# A nanobody interface on acyl carrier protein

Near the middle of the first helix of acyl carrier protein sat a leucine against which the starting nanobody rested a pair of phenylalanines. The nanobody's binding loops (CDR1 to CDR3) and framework covered the surrounding surface. All structures and outcomes below came from prediction rather than measurement, and real binding may differ.

Target sequence: MNREQIFALICAHLADELEVNPGAIRESTRFKEDLEADSLDLYTLVQELEDNCAVKISDEQAAKILTVGEAVEFVLANSAHVDRSQQPPARTSQGSDPE

Starting nanobody: QVKLEESGGGLVQAGGSLRLSCAASGRTFDILLTGWFRQTPGKERELVAAIYRIGGYTHYADSVKGRFTISRDNAKSTVYLQMNSLKPEDTAVYYCAASTPDTFGFYWGPGTQVTVSS

Residues are numbered sequentially along each chain. Each design was made from, and compared with, the best design so far.

## CDR3 and the neighbouring loops

The F104→P variant was expected to bind less tightly than the starting design. In CDR3, F104 had packed against the target's L9, I10, H13, N52 and V75, with a backbone hydrogen bond to N52. Proline touched only the target's A54. The binder shifted, and its T100, T103 and G105 formed backbone hydrogen bonds to N52, but these apparently could not replace the ring's packing.

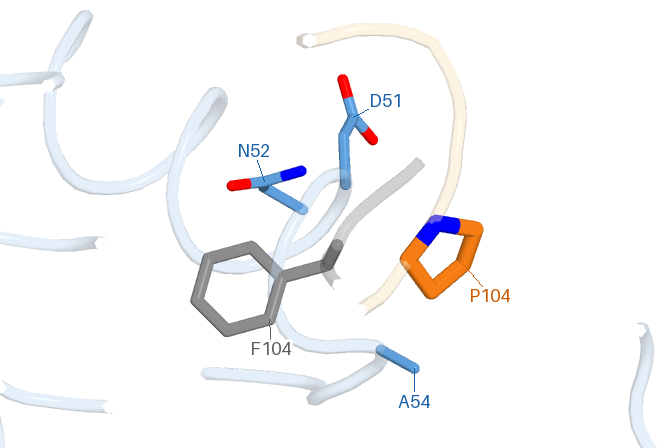
F104→P near target D51, N52 and A54, with the old binder laid onto the new pose (old side chain gray, new orange, target residues blue). Only one of the repeated predictions is pictured each time, with dashes for its possible hydrogen bonds; some don't hold up in repeat predictions, and the text doesn't count them.

According to the model, combining S99→D and F104→L in CDR3 greatly decreased binding. S99 had only grazed the target's L9, whereas F104 was extensively packed, and the variant had no reliable pose. Either the smaller side chain at 104 or the charge beside a leucine could have been responsible.

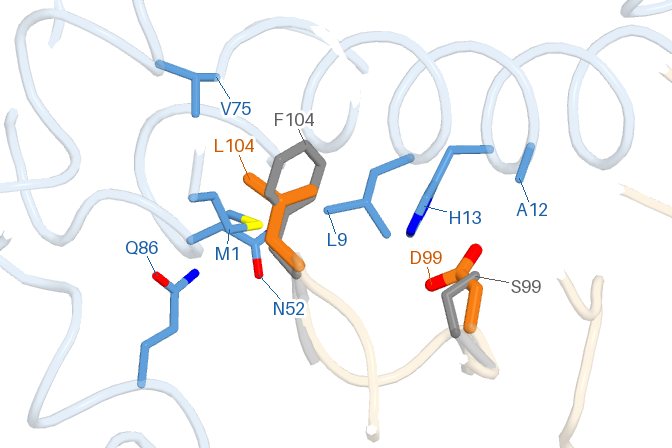
S99→D and F104→L on the earlier pose, near target L9, H13, N52 and V75.

With L32→P in CDR1 and Y57→R in CDR2, weaker binding was expected. L32 had rested on the target's H13 and D16, and Y57 on its N21 and P22. The variant could not be placed with confidence, and the effects of the two replacements could not be separated.

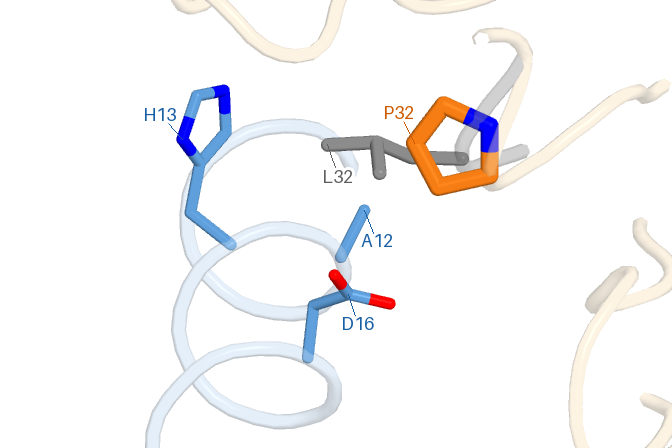
L32→P on the earlier pose, near target A12, H13 and D16.

F106→I, in CDR3, was predicted to weaken binding severely. The phenylalanine had covered the target's Q5 and L9, and with isoleucine no dependable pose emerged. Hydrophobicity alone therefore seemed insufficient where a broad, flat ring had lain on the helix.

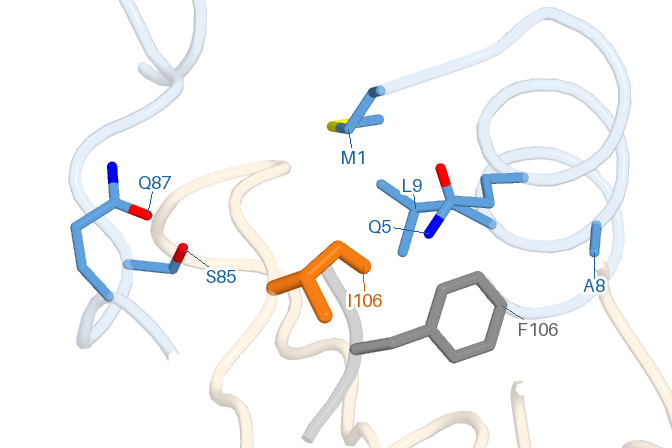
F106→I beside target Q5, A8 and L9.

## The face from A8 to P22

The design carrying I54→R in CDR2 and P101→K in CDR3 was expected to bind about as well as the starting one, which was retained. I54 had packed on the target's A15 and D16; arginine kept A15 and formed a salt bridge with E19. Lysine, like the proline before it, only brushed H13, and now also D16. The pose shifted and the binder's F104 lost its hydrogen bond to N52, perhaps offsetting the new bridge.

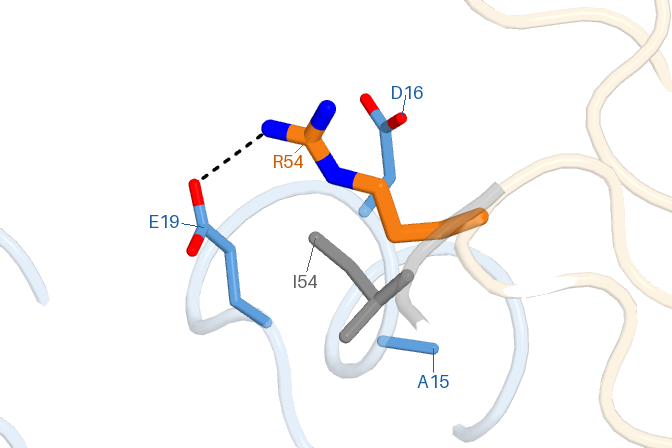
I54→R beside target A15, D16 and E19.

In the model, L32→G decreased binding. Glycine removed the side chain that had met the target's H13 and D16, and the pose became uncertain. As with proline, lost packing or an altered CDR1 backbone was a plausible cause.

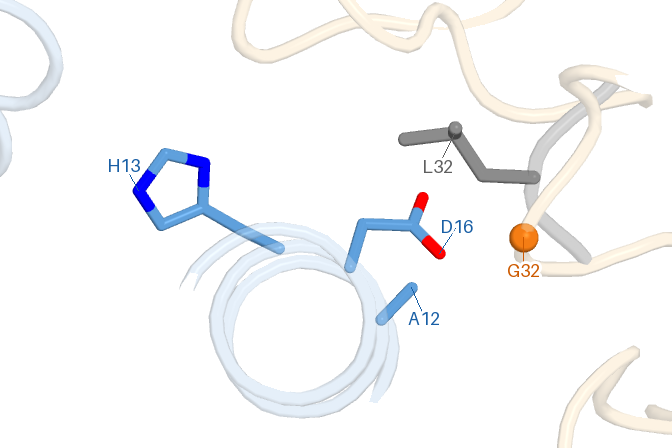
L32→G beside target A12, H13 and D16.

For the Y57→I variant, expected binding was far weaker. The tyrosine had lain against the target's loop at N21 and P22, and isoleucine yielded no trustworthy pose. Aromatic rings pack well against proline, which may explain why a branched aliphatic side chain was a poor substitute.

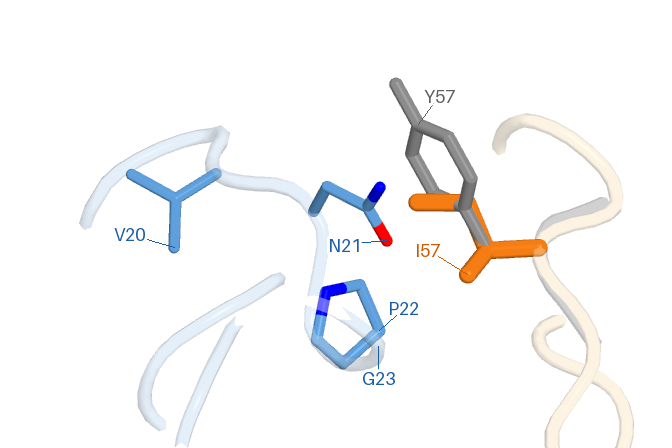
Y57→I on the earlier pose, near target V20, N21 and P22.

L33→M, in CDR1, was predicted to strengthen binding and was carried forward. Methionine packed on the same target residues as leucine, A8 and A12, while the binder's framework residue E44 gained contact with N2. The flexible chain may have fitted the small alanines better, although the contacts did not clearly explain the gain.

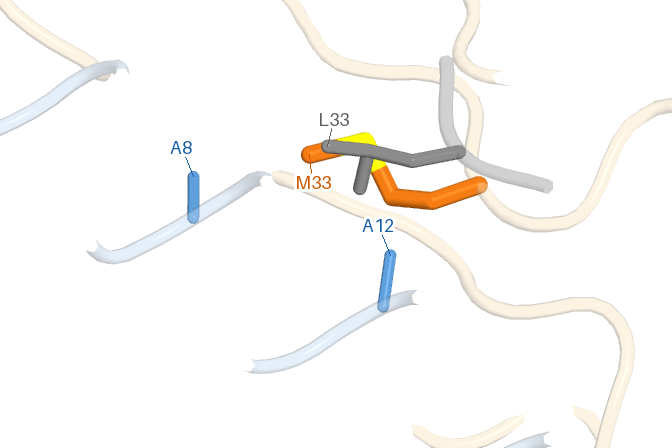
L33→M beside target A8 and A12.

## E48 and the CDR2 edge

The S99→K variant was expected to bind more tightly and became the best design so far. Serine had scarcely reached the target's L9 and A12. Lysine packed on both and formed a salt bridge with E48, so its hydrocarbon stem and charged tip probably each found a use. As the pose shifted, the binder's F104 gained contact with E48, and its L32 left A12 and H13.

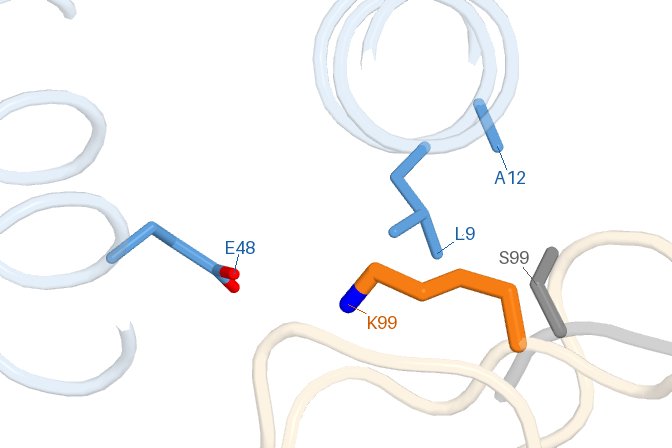
S99→K beside target L9, A12 and E48.

According to the model, I54→V in CDR2 together with D102→G in CDR3 increased binding, and both were kept. Valine retained isoleucine's contacts with the target's D16 and E19 and added A15. D102 had lacked a stable partner, whereas glycine made a backbone hydrogen bond to E48. The binder's L32 regained A12, and its F104 reached L49. Removing a negative charge near E48 may have helped, but neither replacement was tested alone.

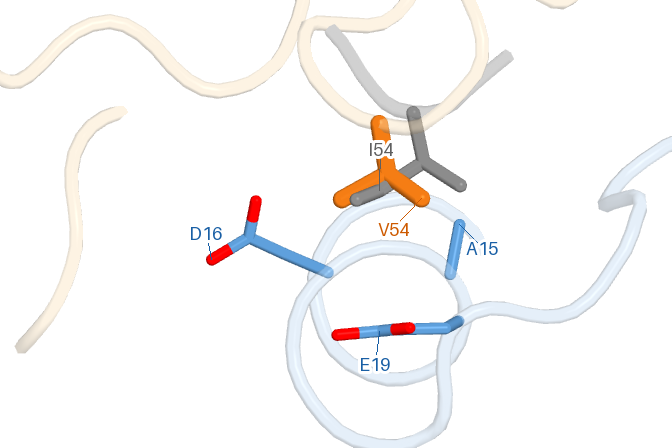
I54→V beside target A15, D16 and E19.

With V54→T and F106→D, binding was expected to be much weaker. Valine had packed on the target's A15, D16 and E19, and phenylalanine on Q5, A8 and L9; no convincing pose remained. Both replacements made nonpolar contacts polar. The earlier isoleucine result cast suspicion on position 106, without clearing the threonine.

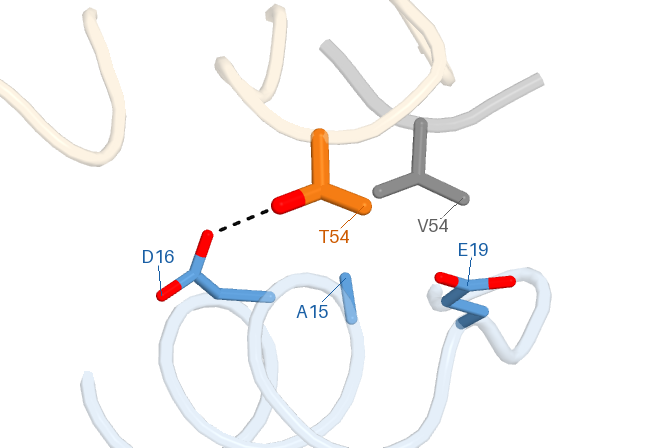
V54→T beside target A15, D16 and E19.

Y52→W, in CDR2, was predicted to weaken binding sharply. Tyrosine had packed against the target's A12 and P22, and the tryptophan variant could not be positioned reliably. Aromatic character was evidently not enough, and the larger ring may not have fitted.

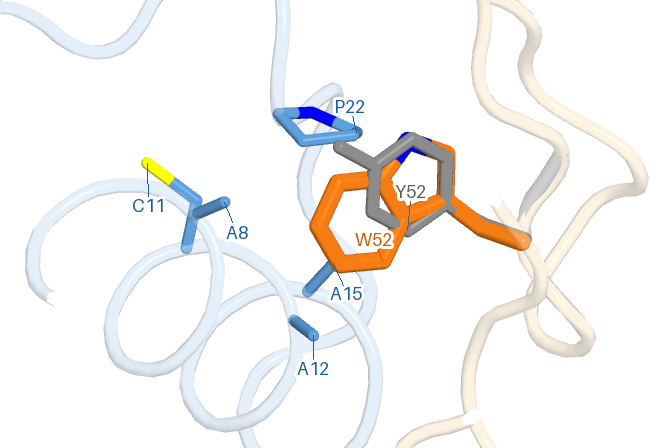
Y52→W on the earlier pose, near target C11, A12, A15 and P22.

The variant with Y52→I and K99→V was expected to bind far less tightly than the best design so far. Isoleucine kept the target's P22 but lost A12. Valine packed on L9, A12 and H13 but could not maintain lysine's salt bridge to E48. The binder's G102 and R45 lost their hydrogen bonds to E48 and N2, and its L32 left A12. F104 recovered H13 and its bond to N52, apparently too little to compensate. Either replacement could have driven the decline.

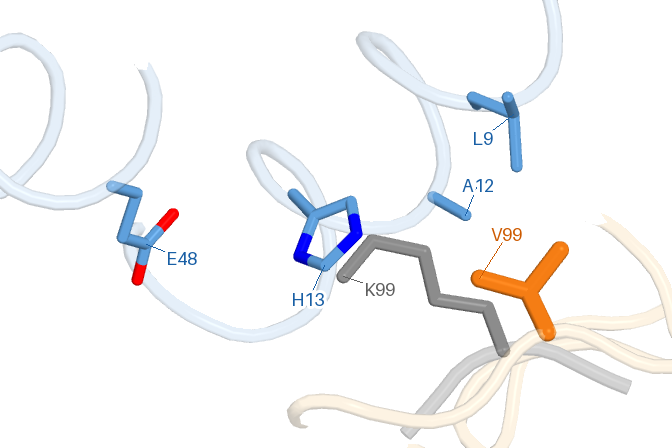
K99→V beside target L9, A12, H13 and E48.

## Around D16, N52 and P22

In the model, P101→R and G105→Y in CDR3 jointly increased binding, and both were carried forward. Proline had just touched the target's E48, whereas arginine formed a salt bridge with D16. Glycine had grazed L9, and tyrosine only skimmed M1, L9 and N52. In the shifted pose, the binder's G102 hydrogen-bonded to N52, while R53 lost its bridge to D16, R45 its bond to N2, and L32 its contact with A12. With one salt bridge traded for another, the source of the gain remained unclear.

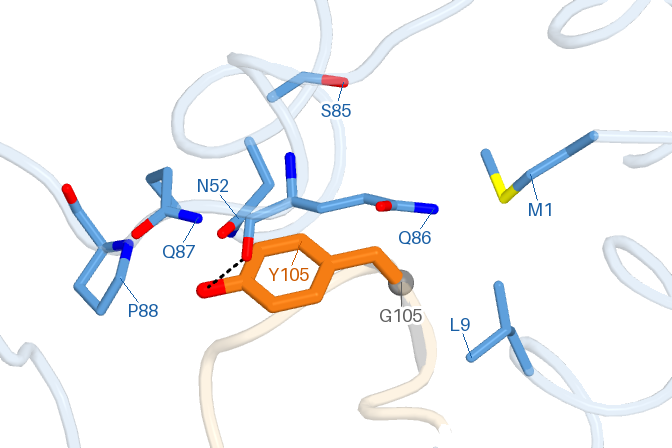
G105→Y near target M1, L9 and N52, with the old binder laid onto the new pose.

For the Y105→F variant, expected binding was on par with the best design so far, so tyrosine stayed. Both rings made the same glancing contacts with the target's M1, L9 and N52, suggesting that the hydroxyl contributed little.

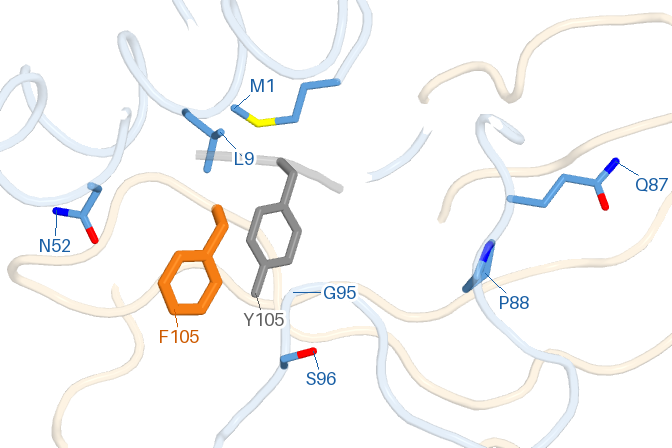
Y105→F beside target M1, L9 and N52.

Y52→V with Y57→L was predicted to weaken binding greatly. Y52 had packed on the target's A12 and P22, and Y57 on V20, N21 and P22; without them, the model found no secure pose. The result was consistent with earlier losses at both positions, but did not separate their contributions.

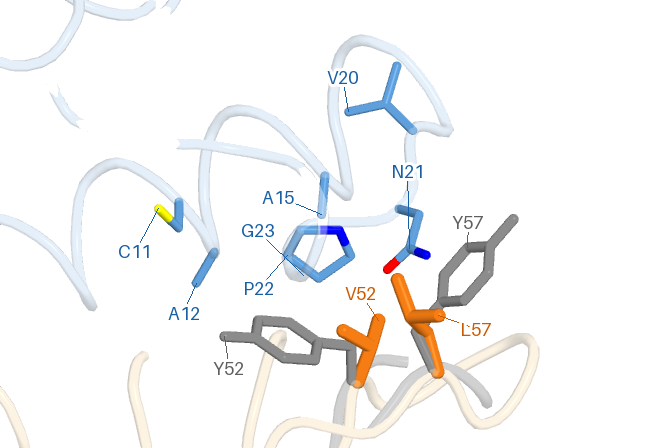
Y52→V and Y57→L on the earlier pose, near target A12, V20, N21 and P22.

## What the target asks of a binder

The best design overall carried L33→M, I54→V, S99→K, P101→R, D102→G and G105→Y. It had a confidently modelled interface and was predicted to bind far better than the starting nanobody.

Final nanobody: QVKLEESGGGLVQAGGSLRLSCAASGRTFDILMTGWFRQTPGKERELVAAIYRVGGYTHYADSVKGRFTISRDNAKSTVYLQMNSLKPEDTAVYYCAAKTRGTFYFYWGPGTQVTVSS

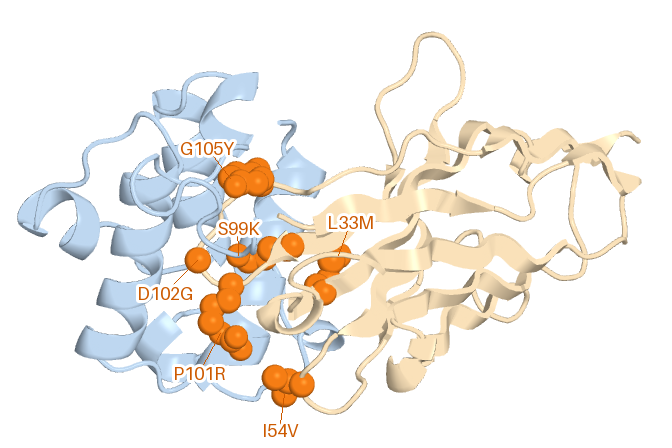
The final complex, with the target pale blue, the binder pale orange and side chains differing from the start as orange spheres.

The predictions favored an interface built on aromatic side chains. The binder's F104 lay among the target's I6, L9, I10, L49 and V75, and F106 covered Q5, A8 and L9. In CDR2, Y52 and Y57 both met the target's P22. Every design that altered one of these rings fared worse, even with a hydrophobic substitute.

Around them, the predictions favored nonpolar side chains in the binder: leucine at 32 against the target's D16, methionine at 33 over A12 and, less certainly, valine at 54 beside A15. Position 105 accepted tyrosine or phenylalanine. The acidic residues suited long, positive partners, most clearly the binder's K99 reaching E48. R101 at D16 and glycine at 102 had support only from paired replacements.

The changes to avoid were loss of the key rings, tryptophan at 52 and glycine at 32. Aspartate at 99 or 106 was also suspect, although neither was tried alone. A new salt bridge or hydrogen bond did not guarantee better predicted binding when other contacts were lost.